# A minibinder on the surface of pyridoxamine 5'-phosphate oxidase

Let's begin with the surface our binder covers: a patch of strands, bordered by loops and helices, on pyridoxamine 5'-phosphate oxidase from Streptomyces. The binder is a helical protein of 93 residues.

Here is the target: MSRATAELPAATRAFLTSPRTAAFTTLRPDGTPHVTPVRFSFDADTGLVRVTTRAGARKAWNVVAGGSAARVALCQADGFRWVTLEGRAAVTDDPARLAEAVRRYTNRYRAAPPAPPDLVVIEIAVDRVLSLNL

And here is the starting design: HKVTLEEFVAIVGQKNPDIALYVALLFGEDDKYVEDTLKEQLDEEQVEHMRKIIRLLKDNKGNLSEENFKEAFEAFLPLDKEYEAEMKKAEQQ

On the target, the strands present A22, A23, V35, T36 and P37, with T21 on a neighboring loop and the basic residues R20, R39 and K59 around them. The binder meets this patch with helices 2, 3 and 5.

All the structures and binding changes we discuss are computed by a structure prediction model, not measured. We compare each variant with the baseline, the best design up to that point.

## L to F at position 25

This variant shows a large predicted loss in affinity. The binder's L25, on helix 2, rests against the target's V35, T36 and P37. With phenylalanine, the model cannot place the binder reliably, so perhaps a rigid ring fits this spot poorly.

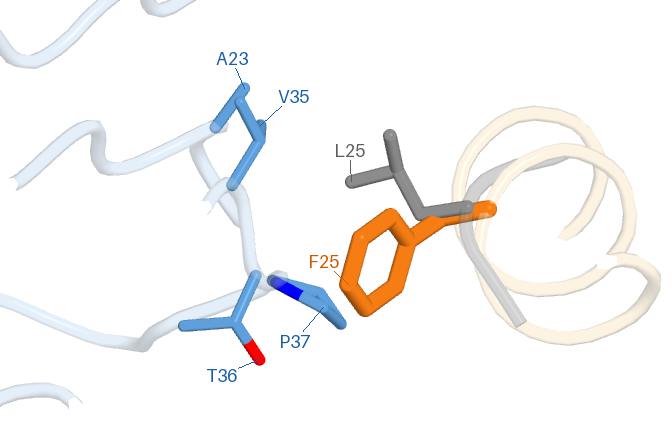
L to F at position 25, overlaid on the baseline pose, with the old side chain gray, the new one orange and the target's A23, V35, T36 and P37 blue. The close-ups each come from a single predicted structure, whose polar contacts are dashed; the discussion ignores those that don't recur across predictions.

## D to K at position 18

With this mutation, the binder may well bind much less avidly, the model predicts. D18, also on helix 2, forms a salt bridge with the target's R20 and a hydrogen bond to its T21 backbone. Lysine leaves no dependable pose, plausibly because it sets a positive charge against that arginine.

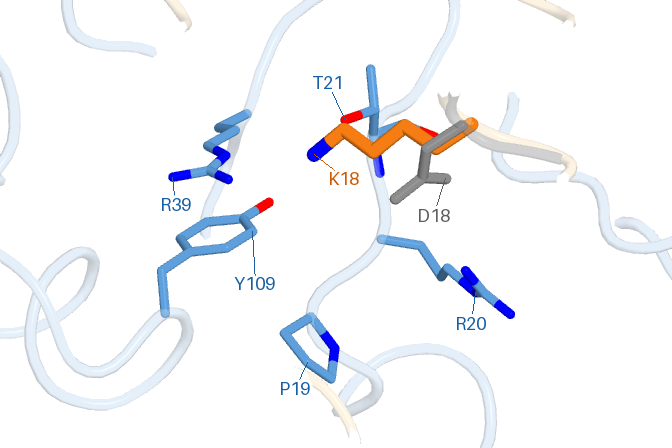
D to K at position 18, overlaid on the baseline pose, near the target's R20 and T21.

## L to W at position 25

For predicted binding, tryptophan here is strongly detrimental. Leucine's fit against the target's V35, T36 and P37 gives way to an uncertain placement. Taken with phenylalanine, this suggests that the site has little room for aromatic bulk.

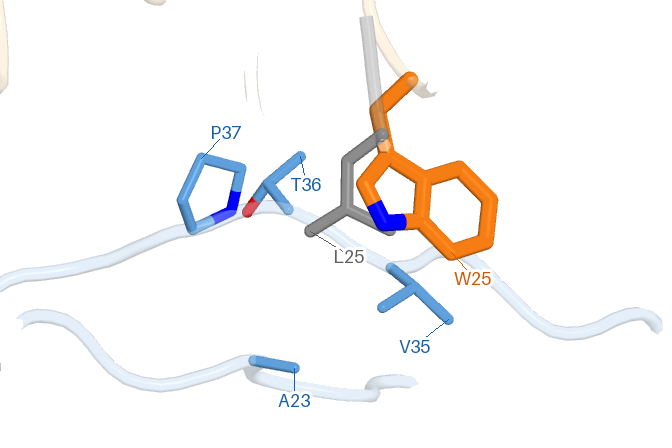
L to W at position 25, with the target's A23, V35, T36 and P37.

## L to Q at position 26

Note that this mutation greatly weakens predicted affinity. L26, on helix 2, has no consistent contact with the target, yet glutamine leaves the whole pose in doubt. The contacts don't explain this; the leucine may support the binder's own packing.

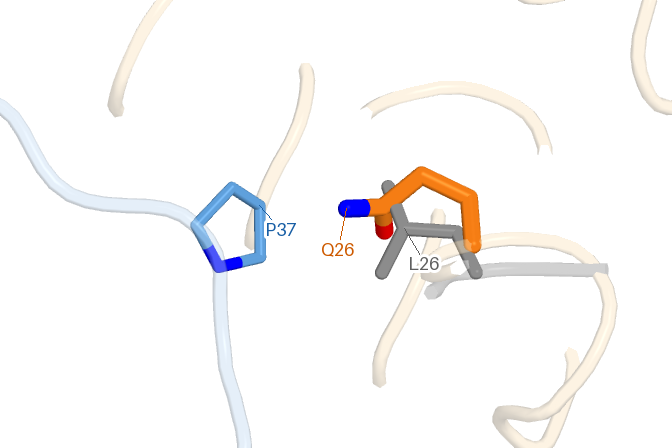
L to Q at position 26, overlaid on the baseline pose, near the target's P37.

## Y to V at position 22

Here we get a steep loss in computed affinity. The binder's Y22, on helix 2, lies against the target's T21 and P37, and with valine no convincing complex emerges. A small, branched side chain probably cannot cover what the ring covers.

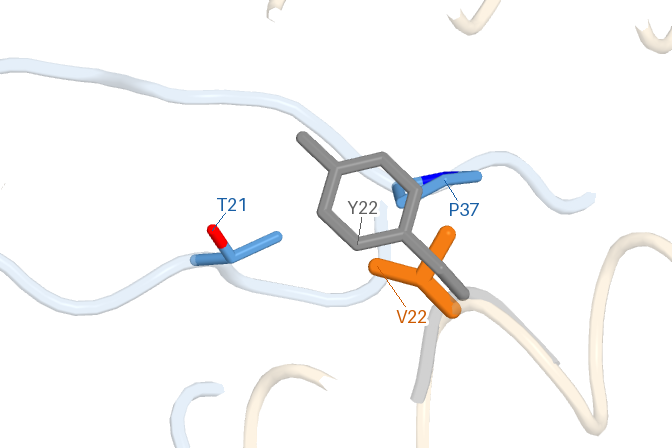
Y to V at position 22, overlaid on the baseline pose, with the target's T21 and P37.

## E to L at position 82

With leucine here, the binder is expected to bind much more avidly. Neither residue makes lasting contact with the target from this spot on helix 5. Elsewhere, the binder's L26 settles onto the target's P37, its E40 hydrogen-bonds to the target's R54 backbone, and its E29 replaces Y33 in hydrogen bonding to the target's H34.

The effect seems indirect, perhaps through better packing within the binder. This variant becomes our baseline.

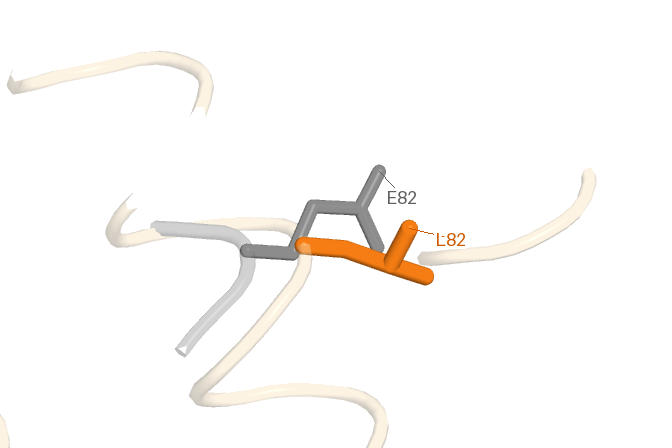
E to L at position 82, with no target residue close enough to draw.

## L to R at position 42

Arginine here is highly detrimental to modelled binding. L42, in a binder loop, only grazes the target's R39 and P114, and the variant has no trustworthy pose. Repulsion from R39 is conceivable, but so is losing a leucine that shapes the loop.

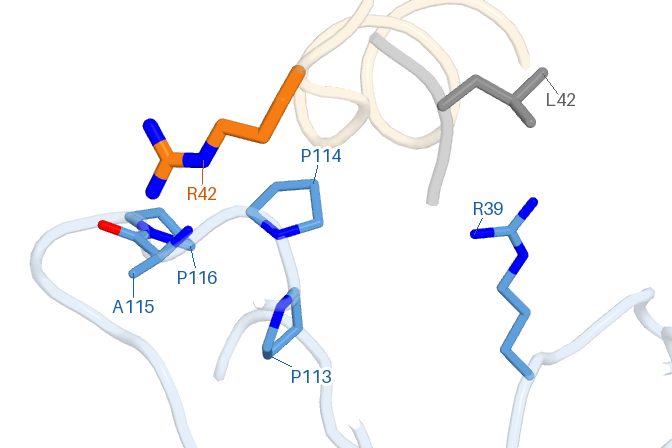
L to R at position 42, overlaid on the baseline pose, near the target's R39 and P114.

## Q to V at position 41

This mutation weakens predicted affinity. Q41, on helix 3, lies against the target's V38 and R39 and hydrogen-bonds to the backbone of P37 and R39. Valine keeps the V38 contact and the bond from its own backbone to R39, but its side chain cannot hydrogen-bond, which likely matters.

The binder's D18 also loses contacts with the target's R20 and T21. New links, from its Y22 to T21 and its E84 to R20, apparently don't compensate.

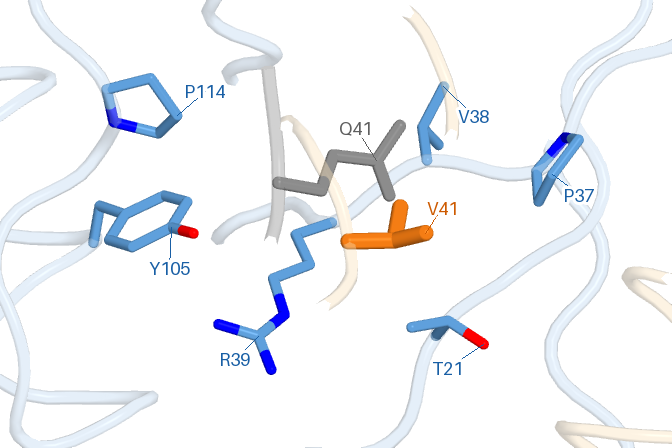
Q to V at position 41, with the target's P37, V38 and R39.

## T to E at position 37

This variant brings a predicted gain in affinity. The binder's T37, on helix 3, touches the target's P37. Glutamate instead lies against the target's T36 and forms salt bridges with R54 and K59.

That charge pairing seems to outweigh the losses: the binder's Y33 lets go of the target's H34 and T36, and its E40 of the R54 backbone. We carry E37 forward alongside L82.

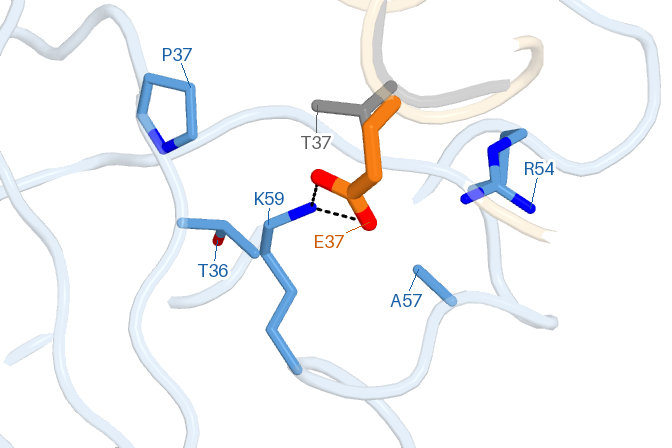
T to E at position 37, with the target's T36, P37, R54 and K59.

## Y to L at position 22

With leucine here, we expect far less avid binding. Tyrosine's contacts with the target's T21 and P37 give way to an unresolved pose. Leucine is larger than valine and still falls short, so the site may need the aromatic ring itself.

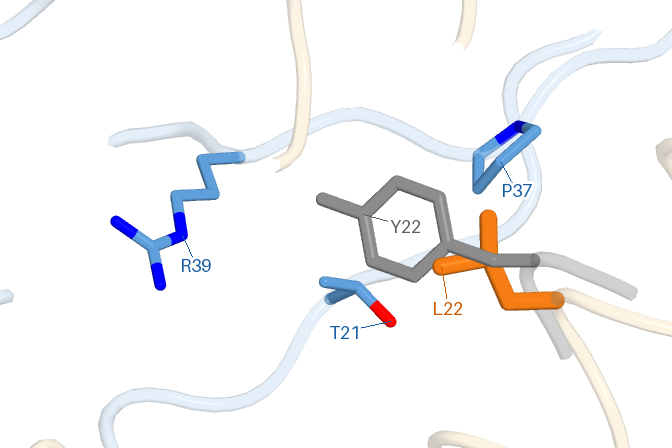
Y to L at position 22, with the target's T21, P37 and R39.

## E to Y at position 86

For computed binding, this mutation is very detrimental. E86, on helix 5, makes a salt bridge with the target's R39. Tyrosine trades that for contact with the target's Y109 and a hydrogen bond to its backbone.

Meanwhile, the binder's Y33 takes the target's H34 back from E29, its E37 leaves the target's T36, and its Y83 loses a hydrogen bond to the target's T21. The salt bridge probably helps hold the wider arrangement together.

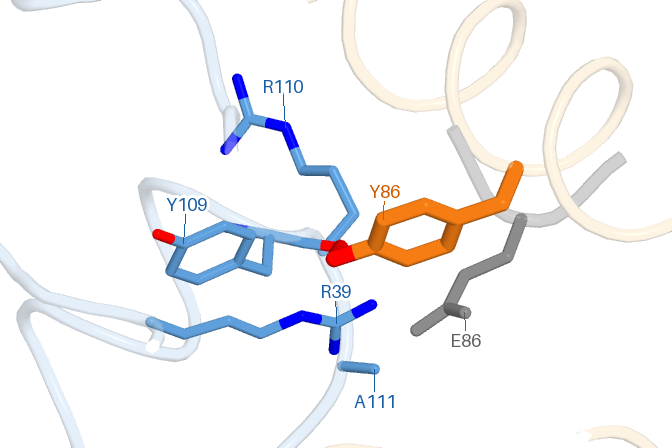
E to Y at position 86, with the target's R39 and Y109.

## D to E at position 18

Notice that this mutation sharply weakens predicted affinity. Glutamate keeps aspartate's contacts with the target's R20 and T21, and even adds a hydrogen bond to T21.

But the binder's L21 slides from the target's T21 and A22 to P37, and its L25 leaves A23, while its Y33 picks up the target's H34 and R58. The longer side chain may push helix 2 out of place. Together with lysine, this suggests that both charge and length matter.

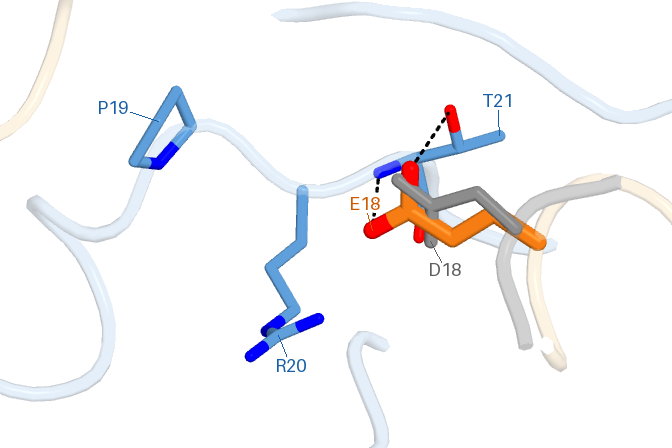
D to E at position 18, with the target's P19, R20 and T21.

## Q to K at position 41

This variant suffers a large loss in modelled affinity. In the current baseline, Q41 contacts the target's V38 and hydrogen-bonds with its R39 and Y105. Lysine yields no reliable complex, perhaps because it brings positive charge near R39 and cannot accept hydrogen bonds.

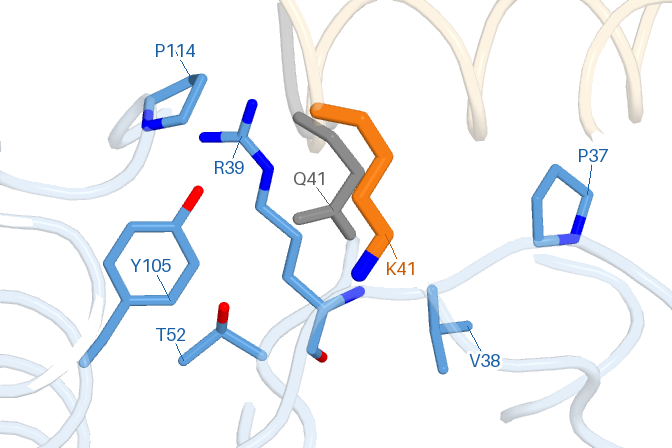
Q to K at position 41, overlaid on the baseline pose, with the target's V38, R39 and Y105.

## E to R at position 37

With arginine here, the binder is predicted to bind far less avidly. Glutamate pairs with the target's R54 and K59; after the charge reversal, the model finds no secure placement. Repulsion is the natural reading.

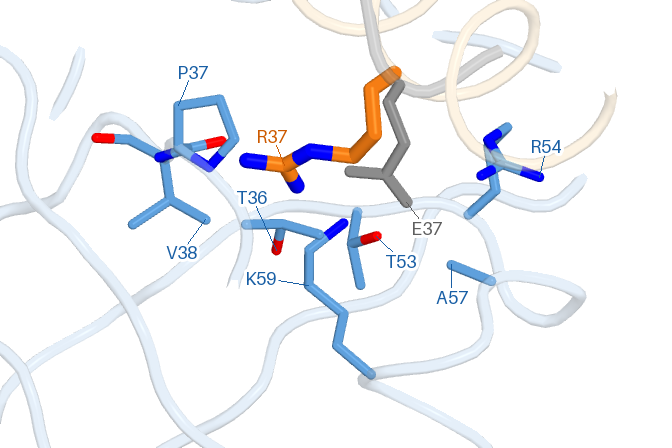
E to R at position 37, overlaid on the baseline pose, with the target's T36, R54 and K59.

## Q to D at position 41

For predicted binding, aspartate is beneficial. It gives up glutamine's contact with the target's V38, but still lies against R39 and keeps the hydrogen bonds with R39 and Y105.

No new salt bridge appears, so the contacts don't fully explain the gain. Given valine and lysine, a short, negative hydrogen-bond acceptor seems to suit this basic neighborhood. D41 joins L82 and E37 in the baseline.

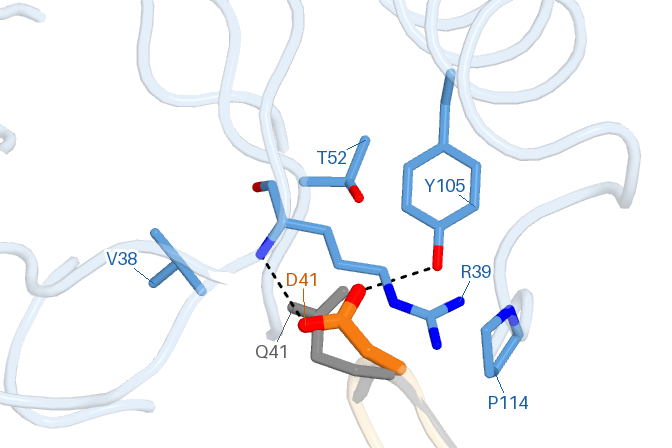
Q to D at position 41, with the target's V38, R39 and Y105.

## L to F at position 21

This mutation greatly weakens computed affinity. The binder's L21, on helix 2, sits against the target's T21 and A22, and phenylalanine leaves the pose undetermined. As at position 25, a ring may be too bulky.

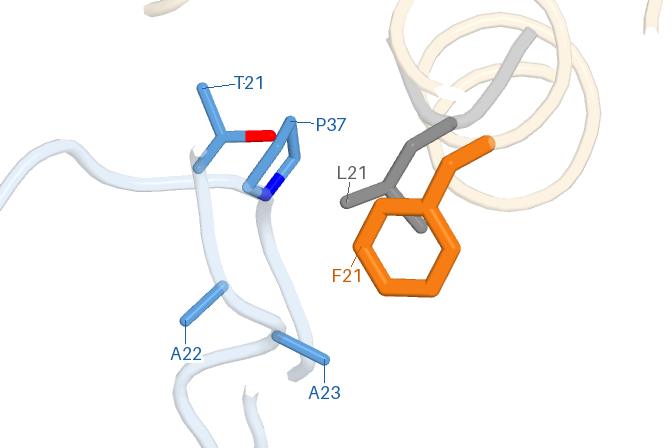
L to F at position 21, with the target's T21, A22, A23 and P37.

## E to A at position 37

We see a large predicted loss in affinity. In this baseline, E37 touches the target's T36 and pairs with K59, whereas alanine holds no lasting contact. Since alanine adds no repulsion, the acid itself appears to contribute.

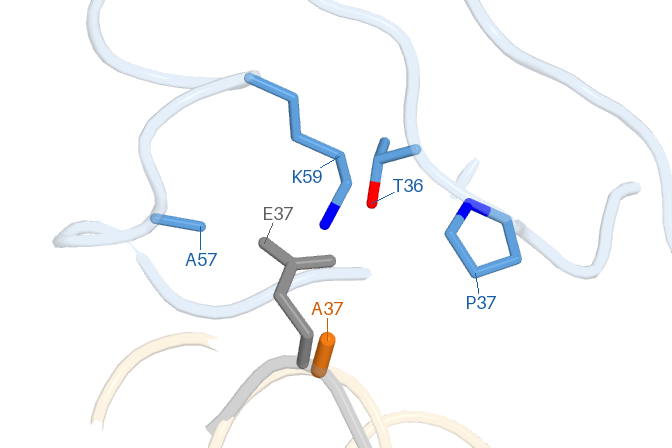
E to A at position 37, with the target's T36, P37, A57 and K59.

## L to I at position 42

With isoleucine, the binder is expected to bind much less avidly. Leucine only brushes the target's R39 and P114, yet its isomer gives no credible pose. The contacts offer no explanation. Since both charged and neutral replacements fare badly, leucine's shape may matter to the binder's loop.

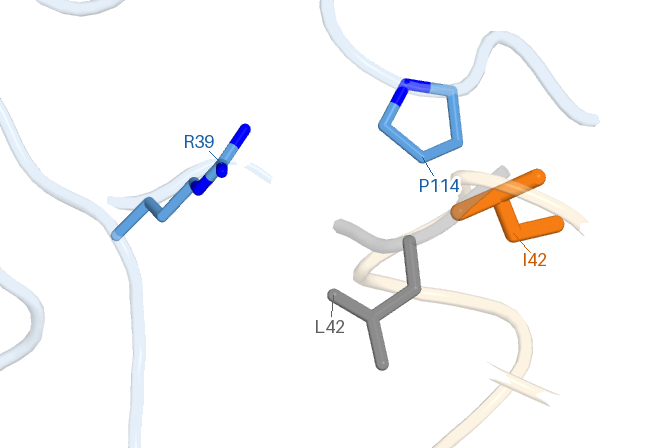
L to I at position 42, with the target's R39 and P114.

## What this target wants

The best design carries E to L at position 82, T to E at position 37 and Q to D at position 41. It has a confidently modelled interface and is predicted to bind far better than the starting design.

Here is its sequence: HKVTLEEFVAIVGQKNPDIALYVALLFGEDDKYVEDELKEDLDEEQVEHMRKIIRLLKDNKGNLSEENFKEAFEAFLPLDKLYEAEMKKAEQQ

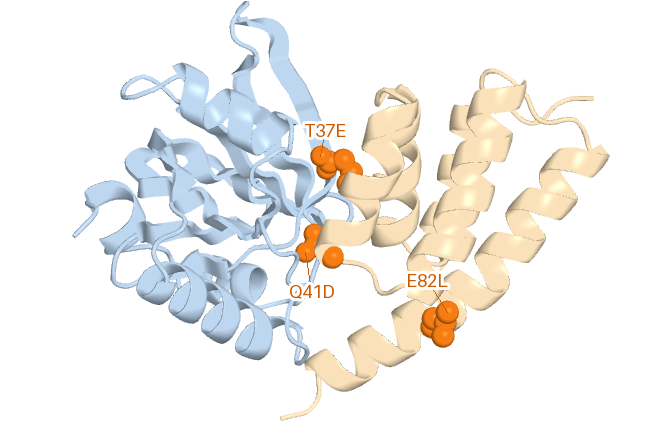
The final complex, with the target pale blue, the binder pale orange and the side chains that differ from the start as orange spheres.

So what do the predictions favor? On binder helix 2, they favor leucines at 21, 25 and 26 and tyrosine at 22, covering the target's T21 to A23 and V35 to P37.

Around that patch, they favor acids facing the target's basic residues: aspartate at binder position 18 for R20, glutamate at 37 for K59, and aspartate at 41 and glutamate at 86 near R39. The binder's E29, E40, Y83, M87, A90 and E91 also make contact, though no variant tests them. Leucines at 42 and 82 are preferred despite little or no contact.

In the binder, the predictions argue against aromatic rings at 21 and 25, smaller aliphatic residues at 22, a polar residue at 26, and positive charge at 18, 37, 41 or 42. They also disfavor valine at 41 and removing the acid at 37 or 86. Even conservative mutations call for caution, as glutamate at 18 and isoleucine at 42 show.